Substitutions in a nanobody against a DUF2958 domain-containing protein

The target is a DUF2958 domain-containing protein: MELMTREMEGKLKSFPFYSQDGKGDDAIVVMKFFNPYGLGTWYVLEAEKQENGDYLFFGYVESPITPEFNEYGYFSLSELENLKIPIKINGITVSYGRIERDLYFERVRIGDIIGN

The starting nanobody, numbered sequentially along its chain, is: EVQLLESGGGEVQPGGSLRLSCAASGFTVRRRKMSWYRQAPGKQREWVSTIRAFGSKQYAESVKGRFTISRDNAKNTLYLQMSSLRAEDTAVYYCATHNNPHLRLNDESLQYWGQGTLVTVKP

The predicted pose of the binder on its target:
């Protein structure tokens, strides 16, 4: 699955870094990436294209390790593209999954995600 | 390239104050989760304080009420204001940035450390 498309780049243009300062729980989540095989959800609030063509995101991460690590932070498109999720049957890795973009995601306030 | 450079250490009498600085380059400190750690001679490195993306602050019980973490986004610098210093505060102090919470399915280890600055509280 392609995580970044021209349509998604267009949606991010209105949300550069610090554009949602002061909004708190009313800040808008623009995009969602997720691990389809377990824990891990990356909610994007703001983004900037880097000089090398990568994207750096700022958002809220539901940790792939434990909910105690859920927090705001930076993460990049290339970091998400490079994640390999081991898929195991009877303790044996049989394949690797990838992070996906939620194609049915609709904009939502971050407060509605964290509060639930 | 990411670099962290601590300064402001020195010798101080008990009850004295120092302000440590951590100048960052290669990344912005704004909204970055950053921490101070310290290591006394012969002991393991211990956590001191963390500042989170929106400025919430956490402190080890041993320093709570005496130390204040802060940052200056314009100078790209993290600070540790230390007051009411005690002999047990003698250590090399390190600043650190954290890995983003998304990048490792089973590990959130710190990514970069500074070289440290020595604080000595005289007996």
């Amino acid at each position: 699955m392609e995580l970044m498309t021209r349509e998604m780049e267009g949606k991010l243009k209105s949300f550069p870094f610090y554009s949602q300062d002061g909004k708190g729980d009313d800040a808008i989540v623009v995009m969602k990436f997720f691990n389809p095989y377990g824990l891990g959800t990356w909610y994007v609030l703001e983004a900037e294209k880097q000089e090398n063509g990568d994207y750096l995101f700022f958002g809220y991460v539901e940790s792939p390790i434990t909910p105690e690590f859920n927090e705001y932070g930076y993460f990049s498109l290339s970091e998400l593209e490079n994640l390999k999720i081991p898929i195991k049957i009877n303790g044996i890795t049989v394949s690797y999954g990838r992070i996906e973009r939620d194609l049915y995601f609709e904009r939502v306030r971050i407060g509605d995600i964290i509060g639930n | 390239e990411v670099q962290l450079l601590e300064s402001g250490g020195g010798e101080v009498q008990p009850g004295g104050s120092l302000r440590l600085s951590c100048a960052a380059s290669g990344f912005t400190v704004r909204r970055r989760k950053m921490s101070w750690y310290r290591q006394a001679p012969g002991k393991q490195r211990e956590w001191v304080s963390t500042i989170r993306a929106f400025g919430s602050k956490q402190y080890a019980e041993s320093v709570k009420g005496r130390f204040t973490i802060s940052r200056d986004n314009a100078k790209n610098t993290l600070y540790l204001q230390m007051s009411s210093l005690r002999a047990e505060d003698t250590a090399v102090y390190y600043c650190a940035t954290h890995n983003n919470p998304h990048l490792r399915l089973n590990d959130e280890s710190l990514q970069y450390w500074g070289q440290g600055t020595l604080v000595t509280v005289k007996p």

All structures and binding outcomes here are computed predictions, and none has been tested by experiment.

The first variant, p.Ala53Asp + p.Asn100Asp + p.Leu105Tyr, is expected to be a far weaker binder than the starting design, which remains the reference. In that design, binder Ala53 rests against target Phe58, Asn100 hydrogen-bonds to the backbone of target Tyr74, and Leu105 lies against target Pro64 and Ile85. The variant cannot be placed reliably, so its contacts are unknown. A carboxylate against a phenyl ring is a plausible liability, but any of the substitutions could be responsible.

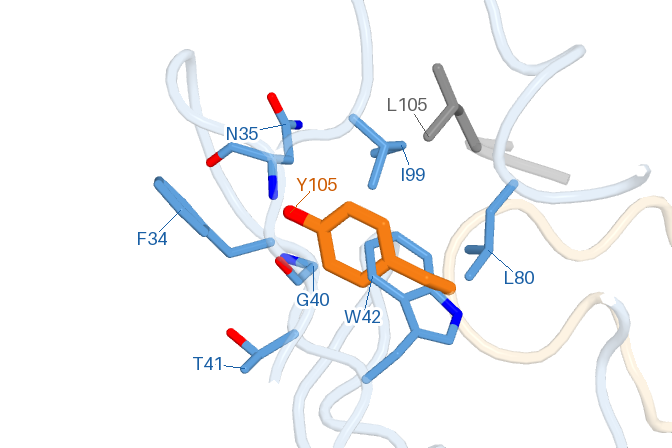
The p.Leu105Tyr site, overlaid on the reference pose, shows the old side chain in gray, the new one in orange, and target residues including Phe34, Trp42 and Leu80 in blue. Dashes in these pictures mark polar contacts in a single prediction; the text goes by what most predictions agree on, which may be fewer bonds.

With p.Thr28Glu + p.Lys33Arg + p.Ala53Pro, the modelled interface improves, and this variant becomes the reference. Thr28 only grazes target Tyr18 and Tyr74, whereas the longer Glu28 hydrogen-bonds to both. Arg33 keeps the salt bridge to target Glu71, and Pro53 extends the packing from target Phe58 to Tyr72, its nonpolar ring suiting these aromatics. The pose also shifts. Binder Arg31 gains a hydrogen bond to target Tyr74, while binder Phe54 gains packing against target Gln20 and a main-chain hydrogen bond with Gly22. In exchange, binder Arg30 and Arg32 let go of target Tyr74, and binder Arg52 loses its salt bridge to target Glu71. No single substitution can take the credit.

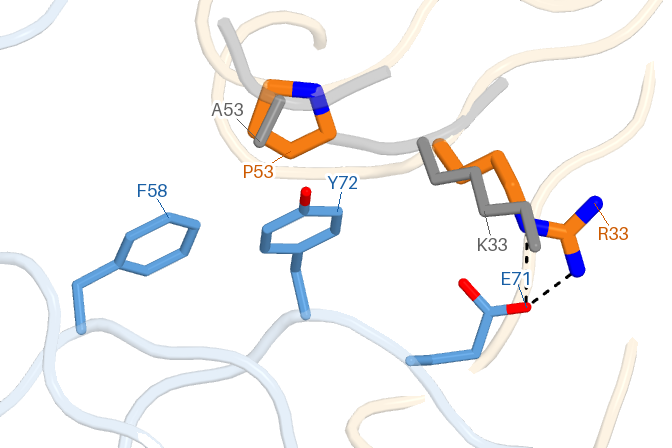
The p.Ala53Pro and p.Lys33Arg sites appear with target Phe58, Glu71 and Tyr72, the old binder laid onto the new pose.

Predicted affinity is essentially unchanged by p.Arg33Lys + p.Asn100Gly + p.Leu110Gln, so the reference stays. Lys33 still lies against target Glu71 but lacks the salt bridge, Gln110 gives up the leucine's contact with target Phe69, and binder position 100 is marginal before and after. The lost contacts seem dispensable, at least in this combination.

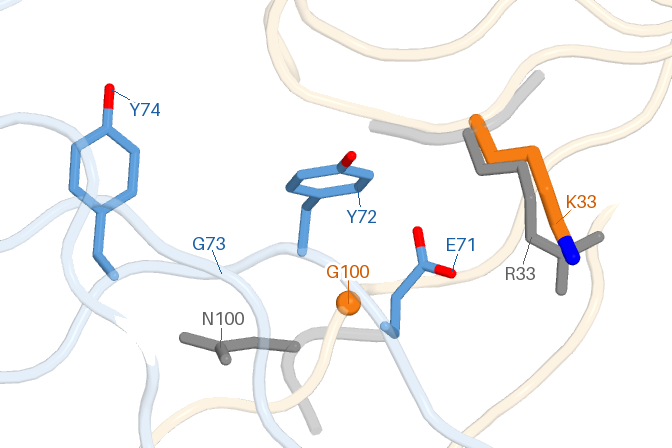
Target Glu71, Tyr72, Gly73 and Tyr74 are drawn around p.Arg33Lys and p.Asn100Gly.

The combination p.Arg31Ser + p.Phe54Pro + p.Gly55Leu is predicted to weaken binding greatly, and no credible pose emerges. In the reference, Arg31 lies against target Tyr18, Phe58 and Tyr74 and pairs with Glu46. Binder Phe54 nestles among target residues including Ala27, Leu45, Phe58 and Tyr72, while its backbone hydrogen-bonds to that of target Gly22, Lys23 and Gly24. Serine lacks arginine's reach and charge, and proline has neither an aromatic ring nor an amide hydrogen. Either loss could be decisive, as could added bulk at Gly55, which skims target Gly24.

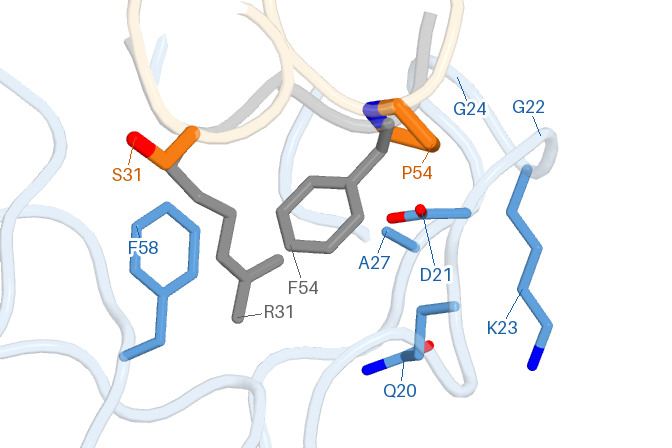
Overlaid on the reference pose, p.Phe54Pro and p.Arg31Ser are shown with target Gln20 through Gly24, Ala27 and Phe58.

For p.Arg52Asn + p.Pro53His, predicted affinity decreases sharply. Arg52 has only glancing contacts, with target Asp25 and Tyr72 among others, whereas Pro53 sits directly against target Phe58 and Tyr72. A larger, more polar histidine may not fit there, though without a dependable model of the complex this is conjecture.

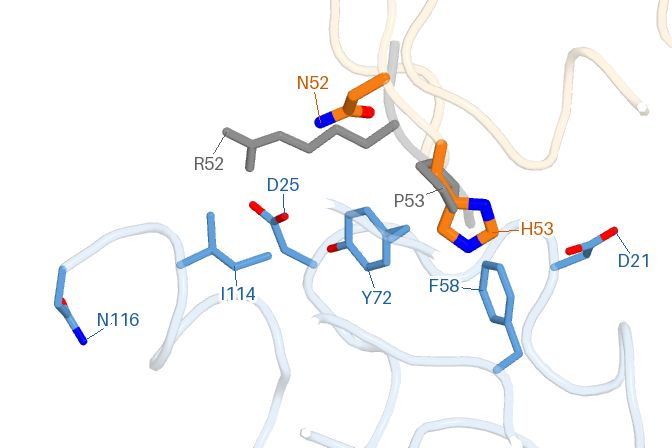
The p.Pro53His and p.Arg52Asn sites are seen with target residues including Asp25, Phe58 and Tyr72.

The variant p.Arg30Lys + p.Pro53Ala + p.Ser56Asn is predicted to be strongly deleterious and has no well-defined binding mode. In the reference, Arg30 leans on target Tyr18 and forms a salt bridge with Asp21, and Ser56 hydrogen-bonds to target Asp25. Lysine keeps the charge but lacks the flat guanidinium group that suits both a ring and a carboxylate. Ala53 may forfeit the packing against target Tyr72, although the starting design docks with alanine there.

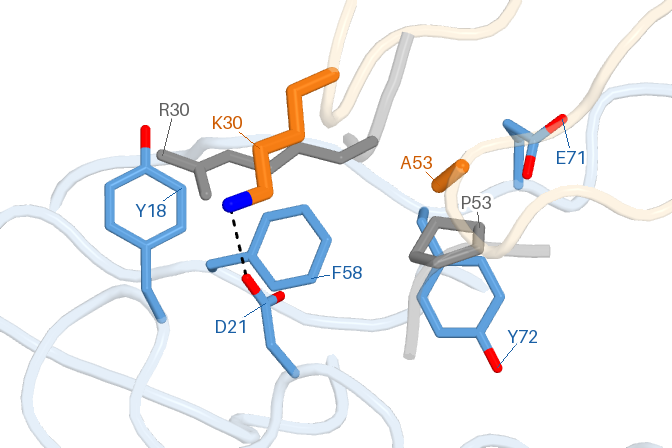
Target Tyr18, Asp21, Phe58, Glu71 and Tyr72 accompany p.Arg30Lys and p.Pro53Ala.

The pair p.Ser56Asn + p.Pro101Asn is predicted to be neutral and is not carried forward. Asn56 keeps the serine's contacts with target Gly24 and Asp25 and adds a hydrogen bond to the Asp25 backbone. Asn101 loses the proline's packing against target Val61, Glu71 and Tyr72, while binder Leu103 picks up target Leu80 and Leu83, perhaps in compensation. Since Asn56 is tolerated here, suspicion for the preceding variant falls mainly on Lys30 or Ala53.

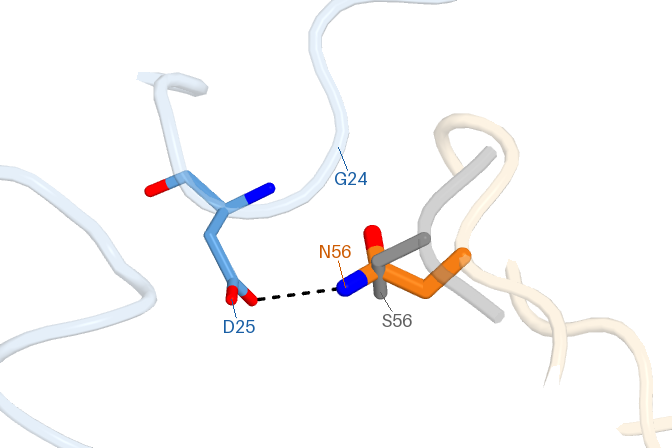
The p.Ser56Asn substitution is shown beside target Gly24 and Asp25.

With p.Arg31Phe + p.Ser56Ala + p.Gln111Ser, the modelled interface deteriorates severely, leaving no trustworthy pose. Phenylalanine could in principle pack among the target aromatics around binder position 31, but it cannot reproduce the arginine's salt bridge to target Glu46 or its side-chain hydrogen bonding. Ala56 removes a hydroxyl beside target Asp25, and Gln111 has no persistent contact to lose. The loss of Arg31 looks the likeliest cause.

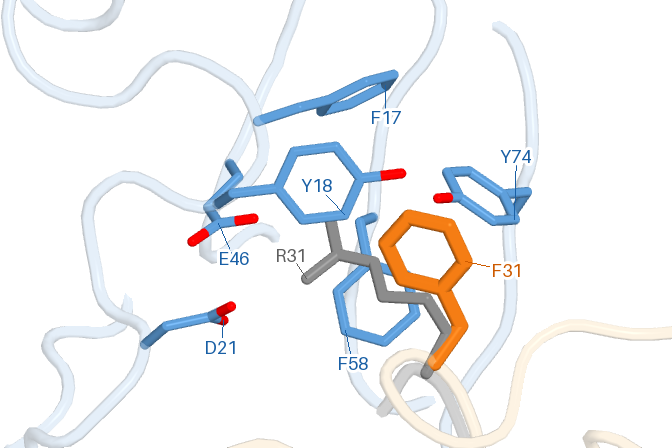
Laid onto the reference pose, p.Arg31Phe appears among target residues including Tyr18, Glu46, Phe58 and Tyr74.

A much weaker binder is also expected from p.Arg30Phe + p.Arg31Ile + p.Arg33Pro. These CDR1 arginines form salt bridges with target Asp21, Glu46 and Glu71, respectively, and without them the nanobody finds no convincing placement. Hydrophobic replacements would presumably leave those carboxylates without partners, and proline may also distort the loop.

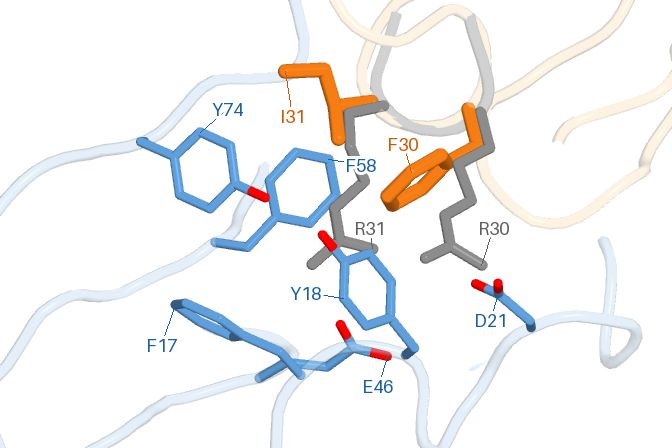
The p.Arg31Ile and p.Arg30Phe sites are overlaid on the reference pose near target Tyr18, Asp21, Glu46 and Tyr74.

Predicted affinity decreases steeply with p.Arg30Lys + p.Arg31Lys. The pose becomes uncertain even though both charges are preserved, so positive charge alone appears insufficient. The arginines combine salt bridges to target Asp21 and Glu46 with packing against target aromatics, and a planar guanidinium probably serves that double role better than lysine's amine. The variant does not reveal which arginine matters more.

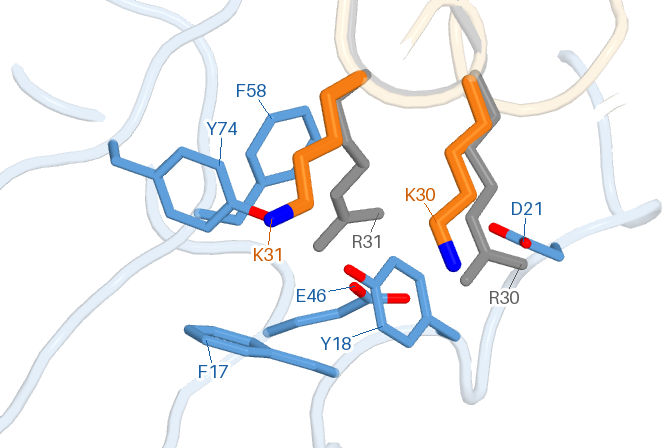
Target Tyr18, Asp21, Glu46, Phe58 and Tyr74 frame p.Arg31Lys and p.Arg30Lys, superposed on the reference pose.

The substitutions p.Asn100Tyr + p.Leu110Ile leave predicted binding about where it is, and the reference stands. Binder position 100 trades a faint contact with target Gly73 for one with Phe69. Ile110 loses the leucine's packing against target Phe69, while binder Pro101 gains contact with that ring. Both glycine and tyrosine are thus tolerated at position 100, suggesting that it contributes little in this pose.

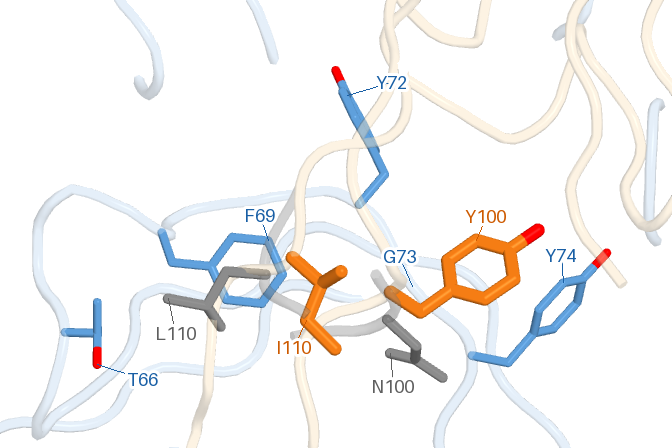
The p.Asn100Tyr and p.Leu110Ile sites are drawn with target residues including Thr66, Phe69 and Gly73.

The set p.Arg30Trp + p.Phe54Glu + p.Pro101Tyr is predicted to be highly deleterious, and the complex cannot be modelled with confidence. Trp30 cannot form a salt bridge with target Asp21. Glu54 would bring a negative charge into a largely nonpolar site next to target Glu46, and Tyr101 would need more room than proline against target Val61, Glu71 and Tyr72. Each is a reasonable explanation, and they cannot be separated.

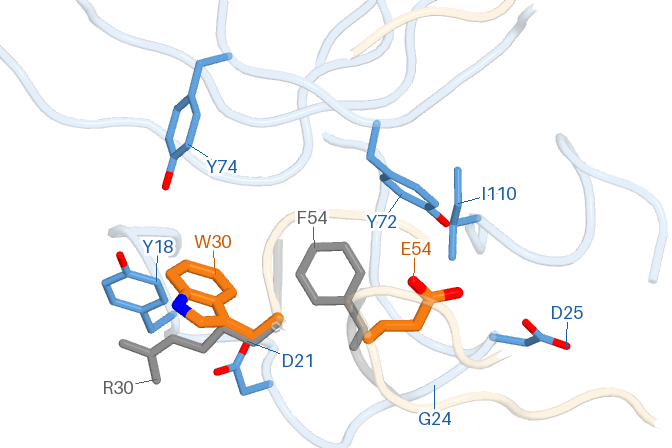
On the reference pose, p.Phe54Glu and p.Arg30Trp are shown with target residues including Tyr18, Asp21, Asp25 and Tyr72.

The pair p.Leu105Pro + p.Ser109Pro is predicted to strengthen binding and gives the new reference. Pro105 settles against target Ile65, which the leucine only brushes, while binder position 109 has no stable contact before or after. The change in contacts is modest. Proline restricts the backbone, so part of the gain may come from holding CDR3 in a suitable conformation.

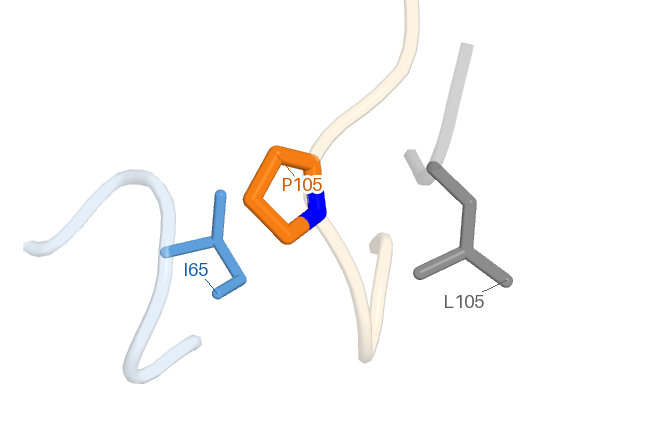
The p.Leu105Pro substitution is shown next to target Ile65.

Against this reference, p.Arg31Phe + p.Pro53Thr + p.Arg104Leu is expected to be a far weaker binder, with no reliable pose. Phe31 again cannot supply the salt bridge to target Glu46, and Thr53 would put a branched, polar group where proline meets target Phe58 and Tyr72. Arg104 merely grazes target Ile65, making its replacement the least likely culprit.

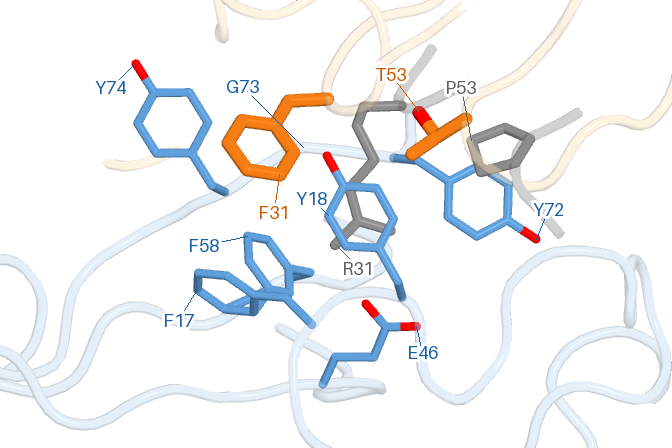
The p.Arg31Phe and p.Pro53Thr sites appear with target residues including Tyr18, Glu46, Phe58 and Tyr72.

Predicted affinity increases with p.Arg52Leu + p.His98Arg + p.His102Leu, and this variant takes over as the reference. His98 simply rests against target Phe69 and Glu71. Arg98 keeps the Phe69 contact, forms a salt bridge with Glu71 and hydrogen-bonds to the backbone of target Asn70, again placing an arginine where an aromatic adjoins an acid. Leu52 is as peripheral as the arginine it replaces, and Leu102 loses the histidine's faint contacts with target Ser63 through Ile65. Binder Leu103 and Leu110 also release target Glu79 and Thr66, respectively. Arg98 is the most plausible source of the gain, though it is not tested alone.

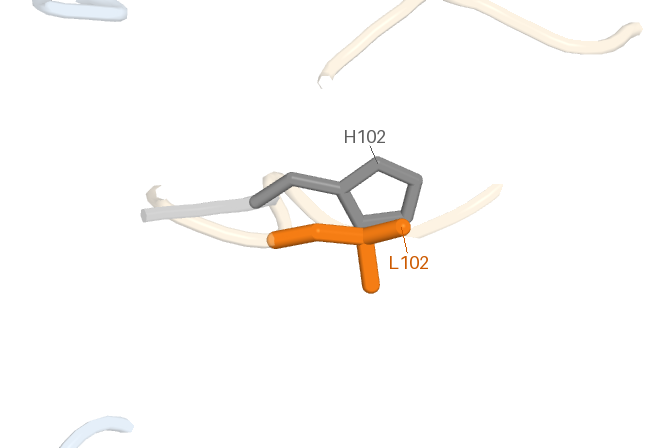
The p.His102Leu site is shown with no target residue near enough to draw.

With p.Glu28Asp + p.Ser56Gly + p.Glu108Ile, the modelled interface deteriorates. The shorter Asp28 still hydrogen-bonds to target Tyr18 but no longer to Tyr74, and Gly56 loses the serine's hydrogen bonds to target Asp25. Binder Arg31 exchanges its hydrogen bond to target Tyr74 for a salt bridge with Asp21, and binder position 108 makes no lasting contact either way. The thinner hydrogen bonding probably accounts for the decline.

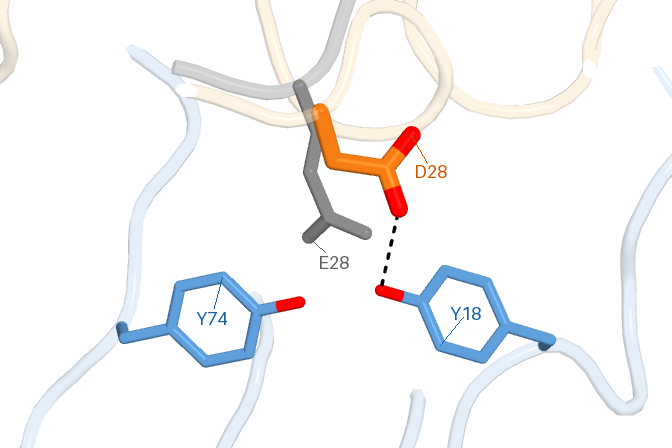
Target Tyr18 and Tyr74 are drawn beside p.Glu28Asp.

The variant p.Arg33Asn + p.Gly55Asp is predicted to weaken binding greatly, although it retains a pose. Asn33 scarcely reaches target Glu71, losing both the packing and the salt bridge, whereas the tolerated Lys33 keeps the packing and the charge. Asp55 gains a hydrogen bond to the backbone of target Gly22 but brings a carboxylate to a stretch containing Asp21 and Asp25. Binder Phe54 loses its main-chain bond to target Lys23, binder Pro101 leaves target Val61, and binder Arg31 again swaps its hydrogen bond to target Tyr74 for a salt bridge with Asp21. New packing of binder Glu28 against target Tyr18 apparently does not compensate, and either substitution could drive the loss.

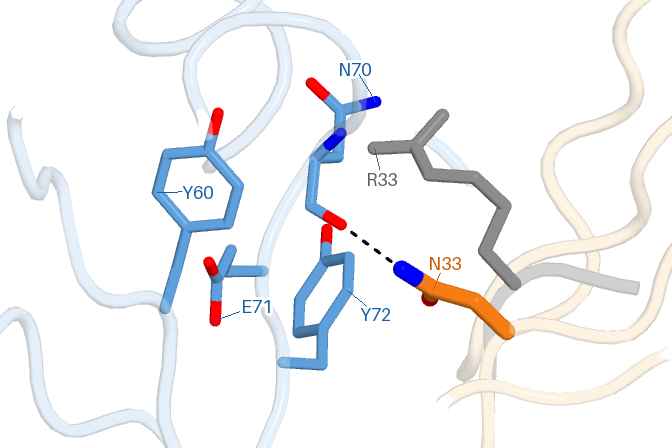
The p.Arg33Asn site is shown with target Tyr60, Asn70, Glu71 and Tyr72.

The best design overall carries p.Thr28Glu + p.Lys33Arg + p.Arg52Leu + p.Ala53Pro + p.His98Arg + p.His102Leu + p.Leu105Pro + p.Ser109Pro. Its interface is modelled with confidence, and it is expected to be a far stronger binder than the starting nanobody.

Its sequence is: EVQLLESGGGEVQPGGSLRLSCAASGFEVRRRRMSWYRQAPGKQREWVSTILPFGSKQYAESVKGRFTISRDNAKNTLYLQMSSLRAEDTAVYYCATRNNPLLRPNDEPLQYWGQGTLVTVKP

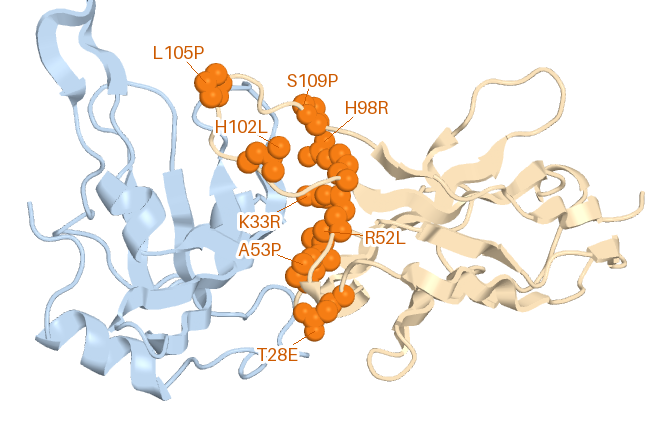
The whole final complex has the target in pale blue, the binder in pale orange, and side chains that differ from the start as orange spheres.

The predictions favor a binder that meets this target's neighboring acidic and aromatic residues with arginines. Binder Arg30 engages target Tyr18 and Asp21, Arg31 engages target Glu46 along with Tyr18, Phe58 and Tyr74, and Arg33 and Arg98 converge on target Glu71. At binder position 28, glutamate has the length to hydrogen-bond to both target Tyr18 and Tyr74.

In CDR2, the favored arrangement is a compact Pro53 against target Phe58 and Tyr72, an aromatic Phe54 whose backbone pairs with target Gly22 through Gly24, and a small hydrogen-bonding residue, serine or asparagine, at position 56 facing target Asp25. CDR3 appears more forgiving and supplies mostly nonpolar contacts. In the final model, Pro101 lies against target Val61, Glu71 and Tyr72, Leu103 against target Trp42, and Pro109 now against target Phe69.

The predictions argue against replacing binder Arg30 and Arg31, even with a pair of lysines, and against a short neutral residue at position 33, polar side chains at 53, loss of the ring at 54, and bulk or negative charge at 55. Because every variant combines substitutions, these preferences for individual positions remain inferences.